The binder covered a mostly β-strand surface of a DUF3617 domain-containing protein from Sphingomicrobium, where a leucine and several alanines lay among polar and charged side chains. The design was a 69-residue minibinder that met this surface with its first two helices. All structures and binding effects described here were computed, not measured.

Target sequence: MKRMMIVLAGLGVAACDGAPAPASEENAPKQKAELLEPGLYEVSVTVDKLASADGAEPATPLEAGQELTKQVCVASEGISTPALYAEGDDDCALRNPYVRPGRFQSDLRCTRSGVSGQVNLSANGTYEAESFETDVRTLTALASTGDYAMSRTVTGRRVGDCPTEGDESAG

Starting binder sequence: QNKEQFRNLFKDAAGYVRKLPKERQIRQVKAYAAVFLDEDDPEDRRFLDFLLDSIEENGGNFDFDAFDQ

Structure prediction before any mutation:
Amino acid sequence: MKRMMIVLAGLGVAACDGAPAPASEENAPKQKAELLEPGLYEVSVTVDKLASADGAEPATPLEAGQELTKQVCVASEGISTPALYAEGDDDCALRNPYVRPGRFQSDLRCTRSGVSGQVNLSANGTYEAESFETDVRTLTALASTGDYAMSRTVTGRRVGDCPTEGDESAG
Amino acid sequence: QNKEQFRNLFKDAAGYVRKLPKERQIRQVKAYAAVFLDEDDPEDRRFLDFLLDSIEENGGNFDFDAFDQ
């Protein structure tokens, strides 16, 4: 079933109006979000797929179909904030990021405390000033059993200002 | 792009995969494909076949440039 997506396609009327009417929002230039706006985000995570690669129990507490939420304070890094994509408390760093207004794509290389091997992510998606939606896929290459592949849908929206009692920004 | 991101991540894992017994290589690649590829997309099915053929015929050597030809 195909649904027409009625995106905000501006009425591109090129007419020289001349009237000093109040500008319609349709005539304003489309504002490209260069950065996901700083603030407190409610991040929703759905585990879409989880597959054992070695036949053993996957080395993750997550399960297919699981849903969870977290709150992440986004600072000047915007969409490039690794905590948005990290599984649990994994220590992740972006690799080969591609960031354009409204678009984000990057690998992430993660280490997991107490686990030898690699947990590698591929994050891909879109964002606006106060919301984002990414697909995050995981491959592992572990020294022990429990290799898995996983995909998550990670979405977020801004719900307020970051708490001021603890400084969460790097800067 | 999904295929490019998969290739980049898979390159890091390819050395690991090649060391596994053949049956485990097949299972590993199928697990990755279940997450990264859409079986309803003919190009993704062709890509999965390429990966499996590489295990059977090339000892887990994946020539992604040849696939793109």
């Amino acid at each position: 079933m195909k649904r027409m997506m009625i995106v905000l396609a501006g009425l591109g009327v090129a007419a020289c109006d001349g009237a000093p009417a109040p500008a319609s929002e349709e005539n304003a230039p489309k504002q490209k979000a260069e950065l996901l706006e700083p603030g407190l985000y409610e991040v929703s995570v759905t585990v879409d797929k989880l597959a054992s690669a070695d036949g053993a129990e996957p080395a993750t507490p997550l399960e297919a179909g699981q849903e969870l939420t977290k709150q992440v304070c986004v600072a000047s890094e915007g969409i490039s904030t690794p905590a948005l994509y990290a599984e649990g408390d994994d220590d992740c760093a972006l690799r080969n990021p591609y960031v354009r207004p409204g678009r984000f794509q990057s690998d992430l290389r993660c280490t997991r405390s107490g686990v030898s091997g690699q947990v590698n992510l591929s994050a891909n998606g879109t964002y606006e000033a106060e919301s984002f939606e990414t697909d995050v896929r995981t491959l592992t290459a572990l020294a022990s059993t429990g290799d898995y592949a996983m995909s998550r849908t990670v979405t977020g929206r801004r719900v307020g200002d970051c708490p001021t009692e603890g400084d969460e920004s790097a800067g | 792009q999904n295929k490019e991101q998969f290739r980049n991540l898979f390159k890091d894992a390819a050395g690991y995969v090649r060391k596994l017994p053949k049956e485990r290589q097949i299972r590993q690649v199928k697990a990755y494909a279940a997450v990264f590829l859409d079986e309803d997309d003919p190009e993704d099915r062709r890509f999965l076949d390429f990966l499996l053929d590489s295990i059977e015929e090339n000892g887990g050597n994946f020539d992604f440039d040849a696939f793109d030809q």

On helix 1, binder L9 lay against target S122 and L139, and binder D12 paired with target R109. Helix 2 reached from target A53 and D54 to target R137. Each trial changed the parent, meaning the best binder so far, and was compared with it.

In trial 1, the sequence containing N8K and A31W was predicted to bind the target far more loosely. Binder N8, on helix 1, had only grazed target D107, while A31, on helix 2, had rested on target A53. The variant could not be placed reliably. Tryptophan may have been too bulky for that close alanine contact, though its effect was not isolated.

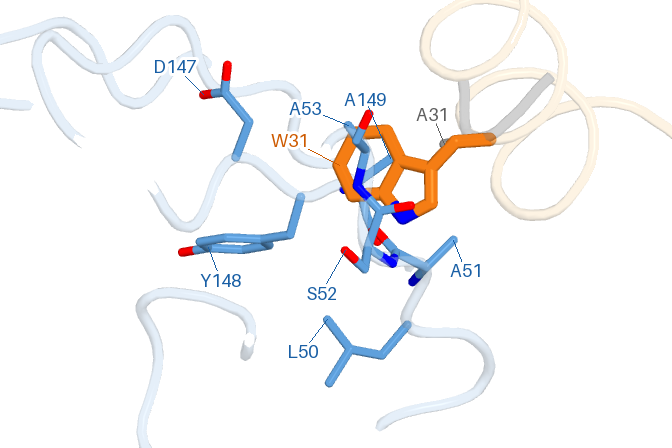
A31W overlaid on the parent's pose near target A51, A53 and D147, with the old side chain gray, the new one orange and target residues blue. Throughout, dashed lines are the polar contacts of just the one model drawn; the text goes by what most predictions agree on, which may be fewer bonds.

Trial 2 introduced N2Q and L37Q, and predicted affinity worsened. Binder position 2 lost a faint contact with target R137, and loop position 37 gained one with target K49. Binder L9 also left target N120 and L121, but the substituted residues' own contacts explained little.

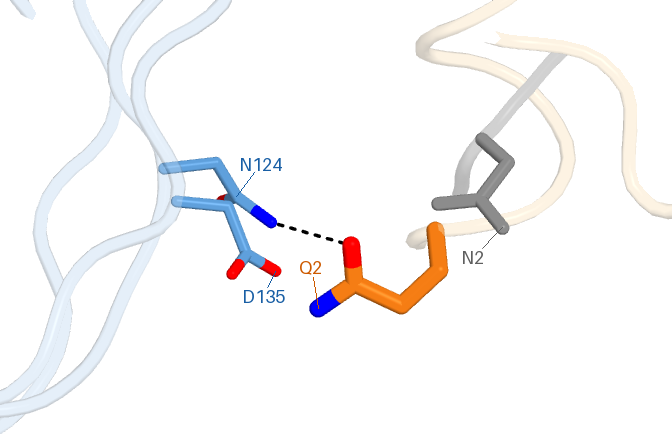
N2Q near target N124 and D135, with the parent overlaid on the variant's pose.

On the prediction for trial 3, D12N and F36Y would make binding much weaker. Binder N12 hydrogen-bonded to target D107 in place of the salt bridge to R109. On helix 2, Y36 kept target R137 but lost L139. Giving up either a charge pair or a hydrophobic contact could have been costly.

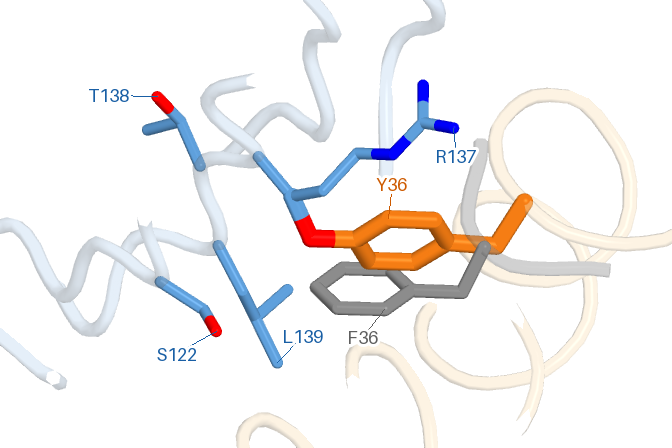
F36Y beside target R137, T138 and L139.

In trial 4, the sequence containing Q5Y and V35I was modelled as binding more loosely. On helix 1, Q5 had hydrogen-bonded to target S122, whereas Y5 leaned on target Q105. On helix 2, I35 added target K49 and A51 to valine's contacts. Losses elsewhere, including the hydrogen bond from binder Y16 to target D147, may have outweighed that extra packing.

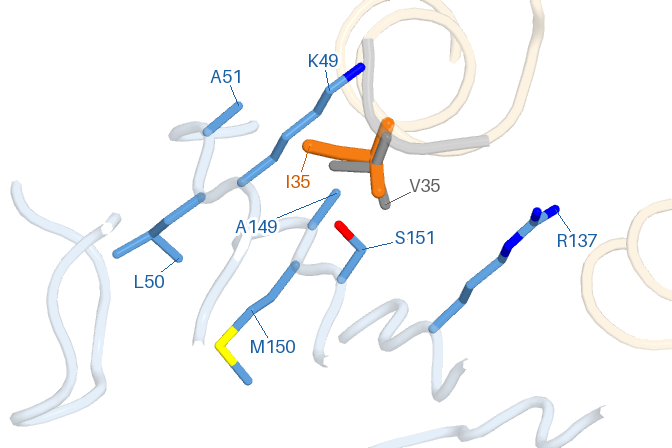
V35I among target K49, A51, A149, M150 and S151.

Trial 5 brought L9Y and V35F, and computed affinity fell sharply. Binder L9 had nestled among target D107, N120, L121, S122 and L139, and binder V35 had covered target A149 through S151. No dependable pose emerged, possibly because one or both sites lacked room for a ring.

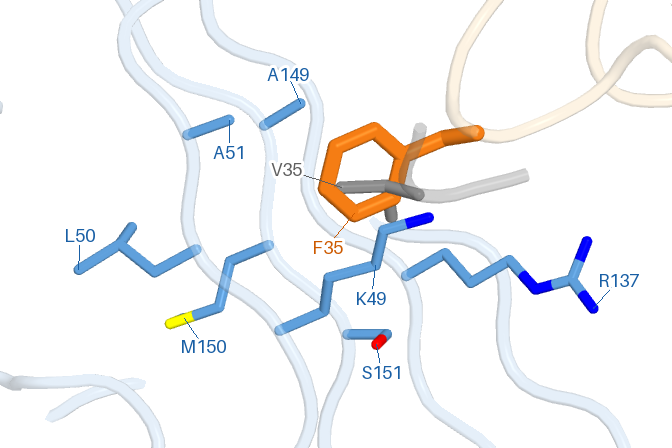
V35F near target A149, M150 and S151.

The prediction for trial 6 was that Q28M would weaken binding. On helix 2, glutamine had touched target A53 and hydrogen-bonded to target D147. Methionine reached both but could not donate that bond, and its flexible chain apparently offered too little in return.

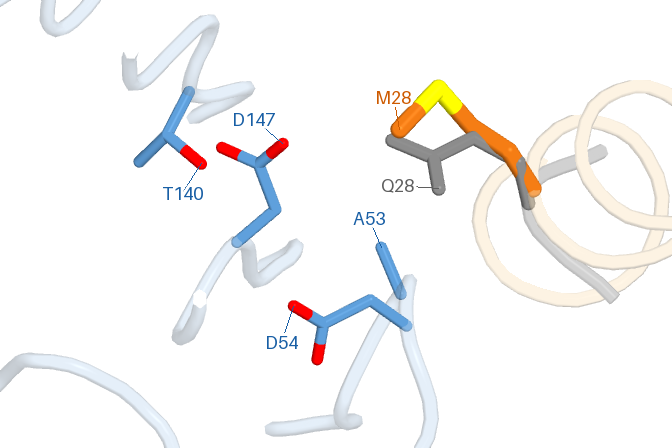
Q28M beside target A53 and D147.

In trial 7, the sequence containing Q5Y and F36E was predicted to bind far more tightly, and it became the parent. Binder Y5 again traded target S122 for Q105. Binder E36 gave up target L139 but formed a salt bridge and a backbone hydrogen bond with target R137. Meanwhile binder Q28 left target A53 and D147, and was bonded to the backbone of target T140. Charge pairing plausibly helped, but neither substitution was tried alone.

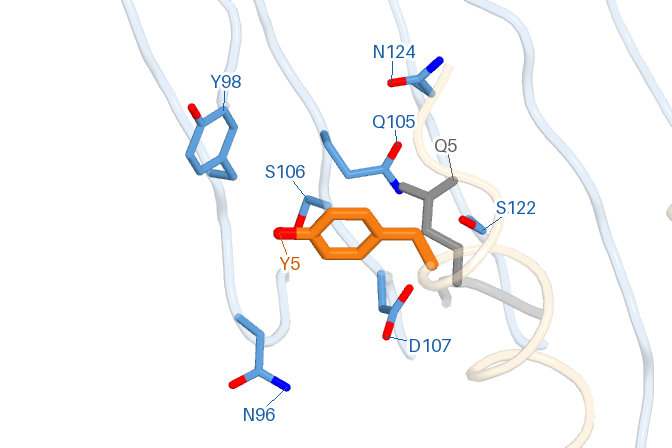
Q5Y near target Q105, D107 and S122.

Trial 8 made the single substitution Q28F, and predicted affinity improved. In place of glutamine's bond to target T140, the ring packed against target A53, L139 and D147, and its backbone bonded to that of A53. Binder F10 also gained target L139, and binder R27 gained target A53 and G55. A broad, rigid side chain seemed to bridge this patch well, and F28 was carried forward.

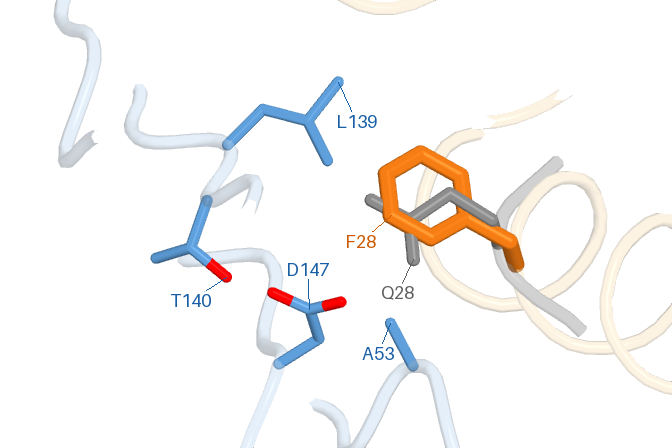
Q28F among target A53, L139, T140 and D147.

As modelled in trial 9, F6Q and E36Y would make binding weaker. On helix 1, F6 had lain against target S122 and R137, whereas Q6 only hydrogen-bonded to R137. Binder Y36 lost the salt bridge but bonded to the backbone of target T138 and M150. The new polar contacts apparently did not repay the lost packing and charge pairing.

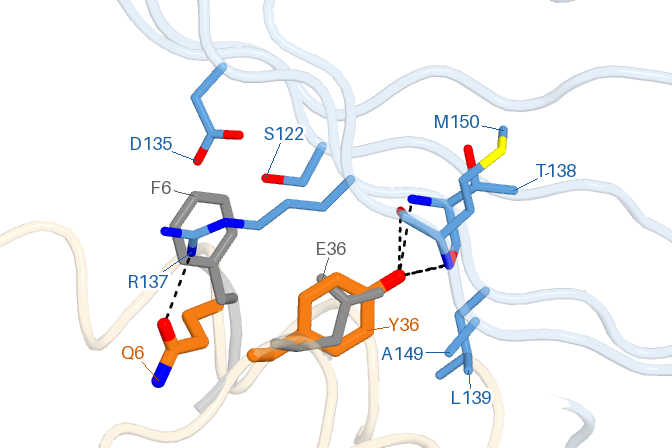
E36Y and F6Q near target S122, R137, T138 and M150.

In trial 10, the sequence containing F28L and E36V was expected to bind much more loosely. Binder L28 retained target A53 and L139 but fell short of D147. Binder V36 still touched target R137, without the salt bridge or hydrogen bond. Either loss could have contributed.

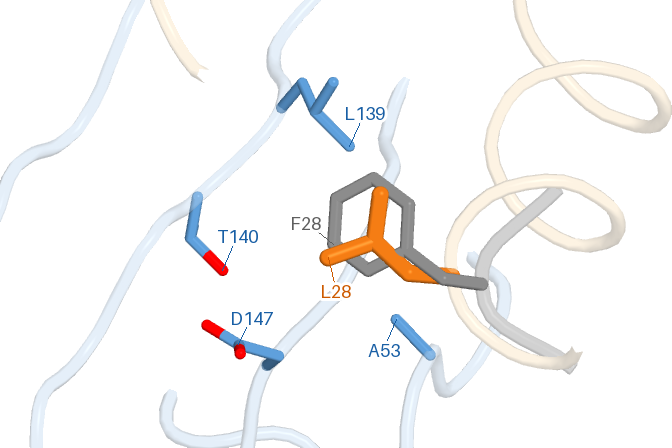
F28L beside target A53, L139 and D147.

Trial 11 introduced D49E, and computed affinity held about level, so the parent stayed. Neither acid at this helix 3 position made lasting contact with the target, consistent with a conservative change away from the interface.

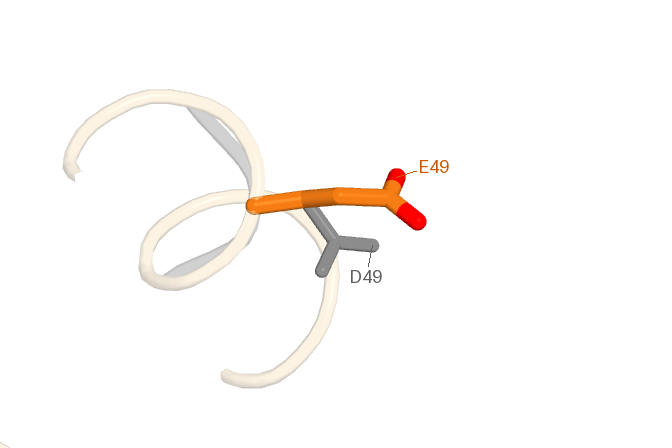
D49E, with no target residue close enough to be drawn.

On the prediction for trial 12, F10M and F28M would make binding far weaker. On helix 1, M10 lost phenylalanine's contact with target L139. Binder M28, like leucine before it, kept target A53 and L139 but missed D147, and it also lost the backbone bond to A53. Flexible chains may have filled the space around target L139 less well than rings.

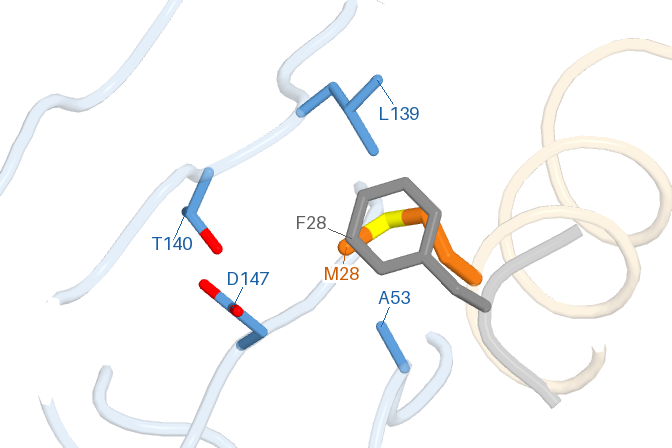
F28M near target A53, L139 and D147.

In trial 13, the sequence containing L9F and A31Q was predicted to bind far more loosely. In the parent, L9 had spanned target N120 through S122 and R137 through L139, with binder A31 against target A53. The variant's placement was too uncertain to give contacts, but crowding was plausible at either site.

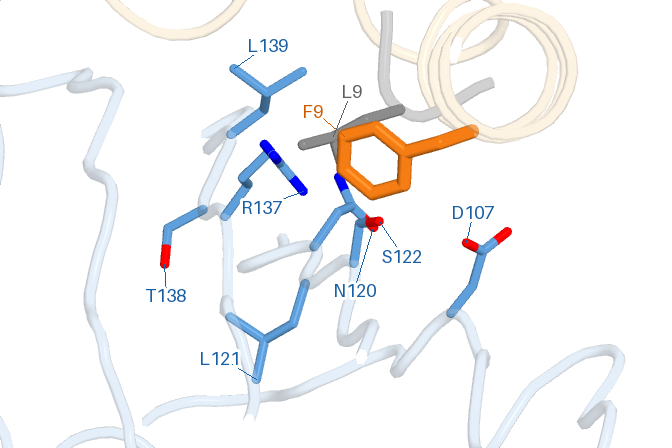
L9F among target N120, S122, R137 and L139.

Trial 14 tested A34E, and predicted affinity was roughly maintained. On helix 2, alanine had just brushed target K49, and glutamate made a backbone hydrogen bond to it. No salt bridge appeared, which may explain why the charge added little. The substitution was not kept.

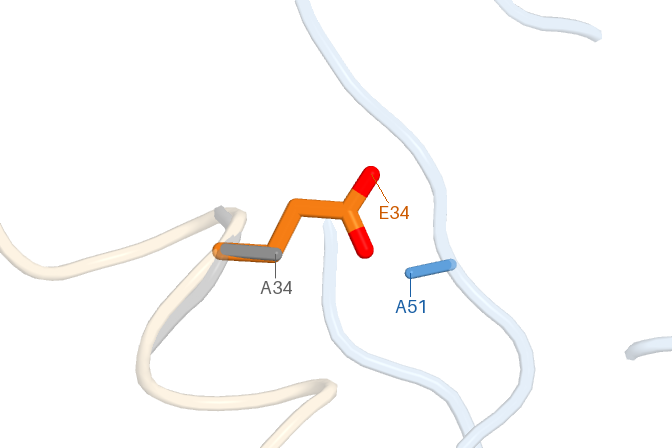
A34E near target A51.

As computed in trial 15, Y5V and A31M would weaken binding greatly. Binder Y5 had rested on target Q105 and N124, and binder A31 on target A53. The variant had no trustworthy pose. Removing the ring may have mattered, but the result also echoed the earlier enlargements of position 31.

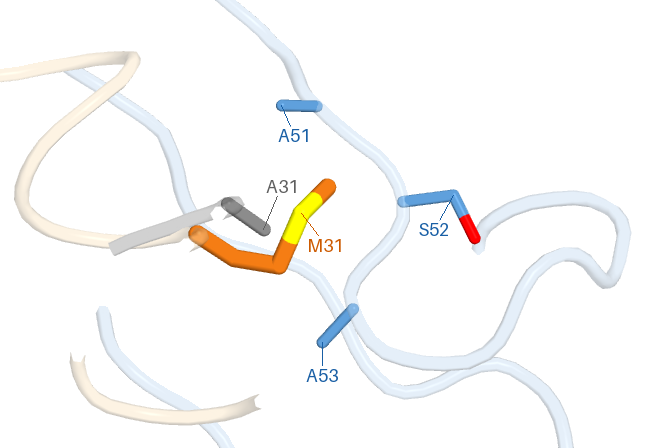
A31M beside target A51, S52 and A53.

In trial 16, the sequence containing L9V and E36F was predicted to bind more tightly, and both substitutions were carried forward. The smaller V9 touched only target S122 and L139. The restored F36 exchanged the salt bridge for packing across target R137, T138 and L139. Binder N2 gained a hydrogen bond to target Q105, and binder Y5 gained one to the backbone of target N96. Valine may have let helix 1 settle differently, though its share could not be separated.

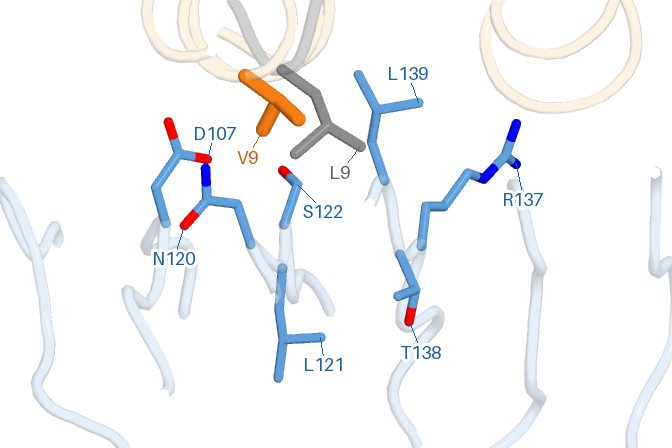
L9V near target N120, S122 and L139.

On the prediction for trial 17, Y5F and F6D would leave binding about the same, and the parent was retained. Binder F5 kept target Q105, S106 and D107 but, lacking the hydroxyl, lost the bond to N96. Binder D6 replaced ring packing with a hydrogen bond to target S122 and a salt bridge to target R137. Gains and losses may have cancelled.

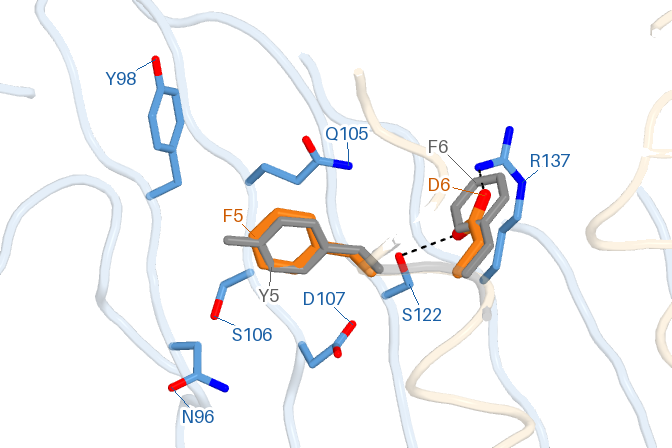
Y5F and F6D near target N96, Q105, S122 and R137.

The best design overall came from trial 16. It differed from the start by Q5Y, L9V and Q28F, had a confidently modelled interface, and was predicted to bind far more tightly than the starting binder.

Final binder sequence: QNKEYFRNVFKDAAGYVRKLPKERQIRFVKAYAAVFLDEDDPEDRRFLDFLLDSIEENGGNFDFDAFDQ

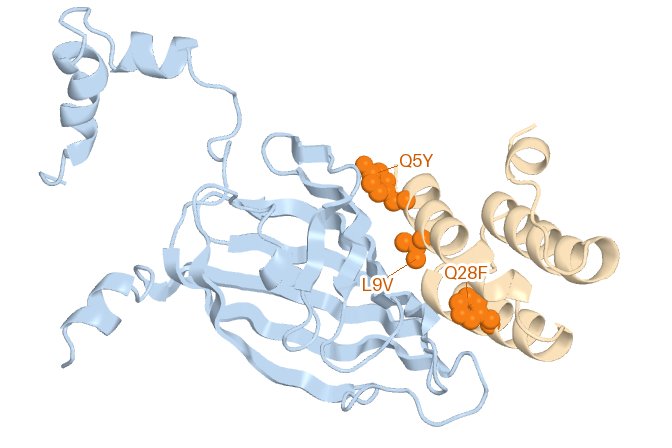
The final complex, with the target pale blue, the binder pale orange and the side chains changed by Q5Y, L9V and Q28F as orange spheres.

Overall, the predictions favored hydrophobic packing around target L139, supplied by binder V9, F28, Y32 and F36. Phenylalanine at 28 had the clearest support, as the only gain from a lone substitution. The best design also had an aromatic ring at binder position 5 over target Q105 through D107. Binder Y16, R24 and R27 held the edge around target D147 and D54, but like Y32 they were never varied. Target R137 appeared to accept either phenylalanine or an acid at binder positions 6 and 36, depending on the accompanying changes.

The predictions favored compact side chains at binder positions 9, 31 and 35, namely valine or leucine at 9, alanine at 31 and valine at 35. They disfavored rings at 9, larger residues at 31 or 35, methionine or leucine at 28, tyrosine or valine at 36, and loss of the acid at 12. Except for methionine at 28, those cautions rested on paired substitutions.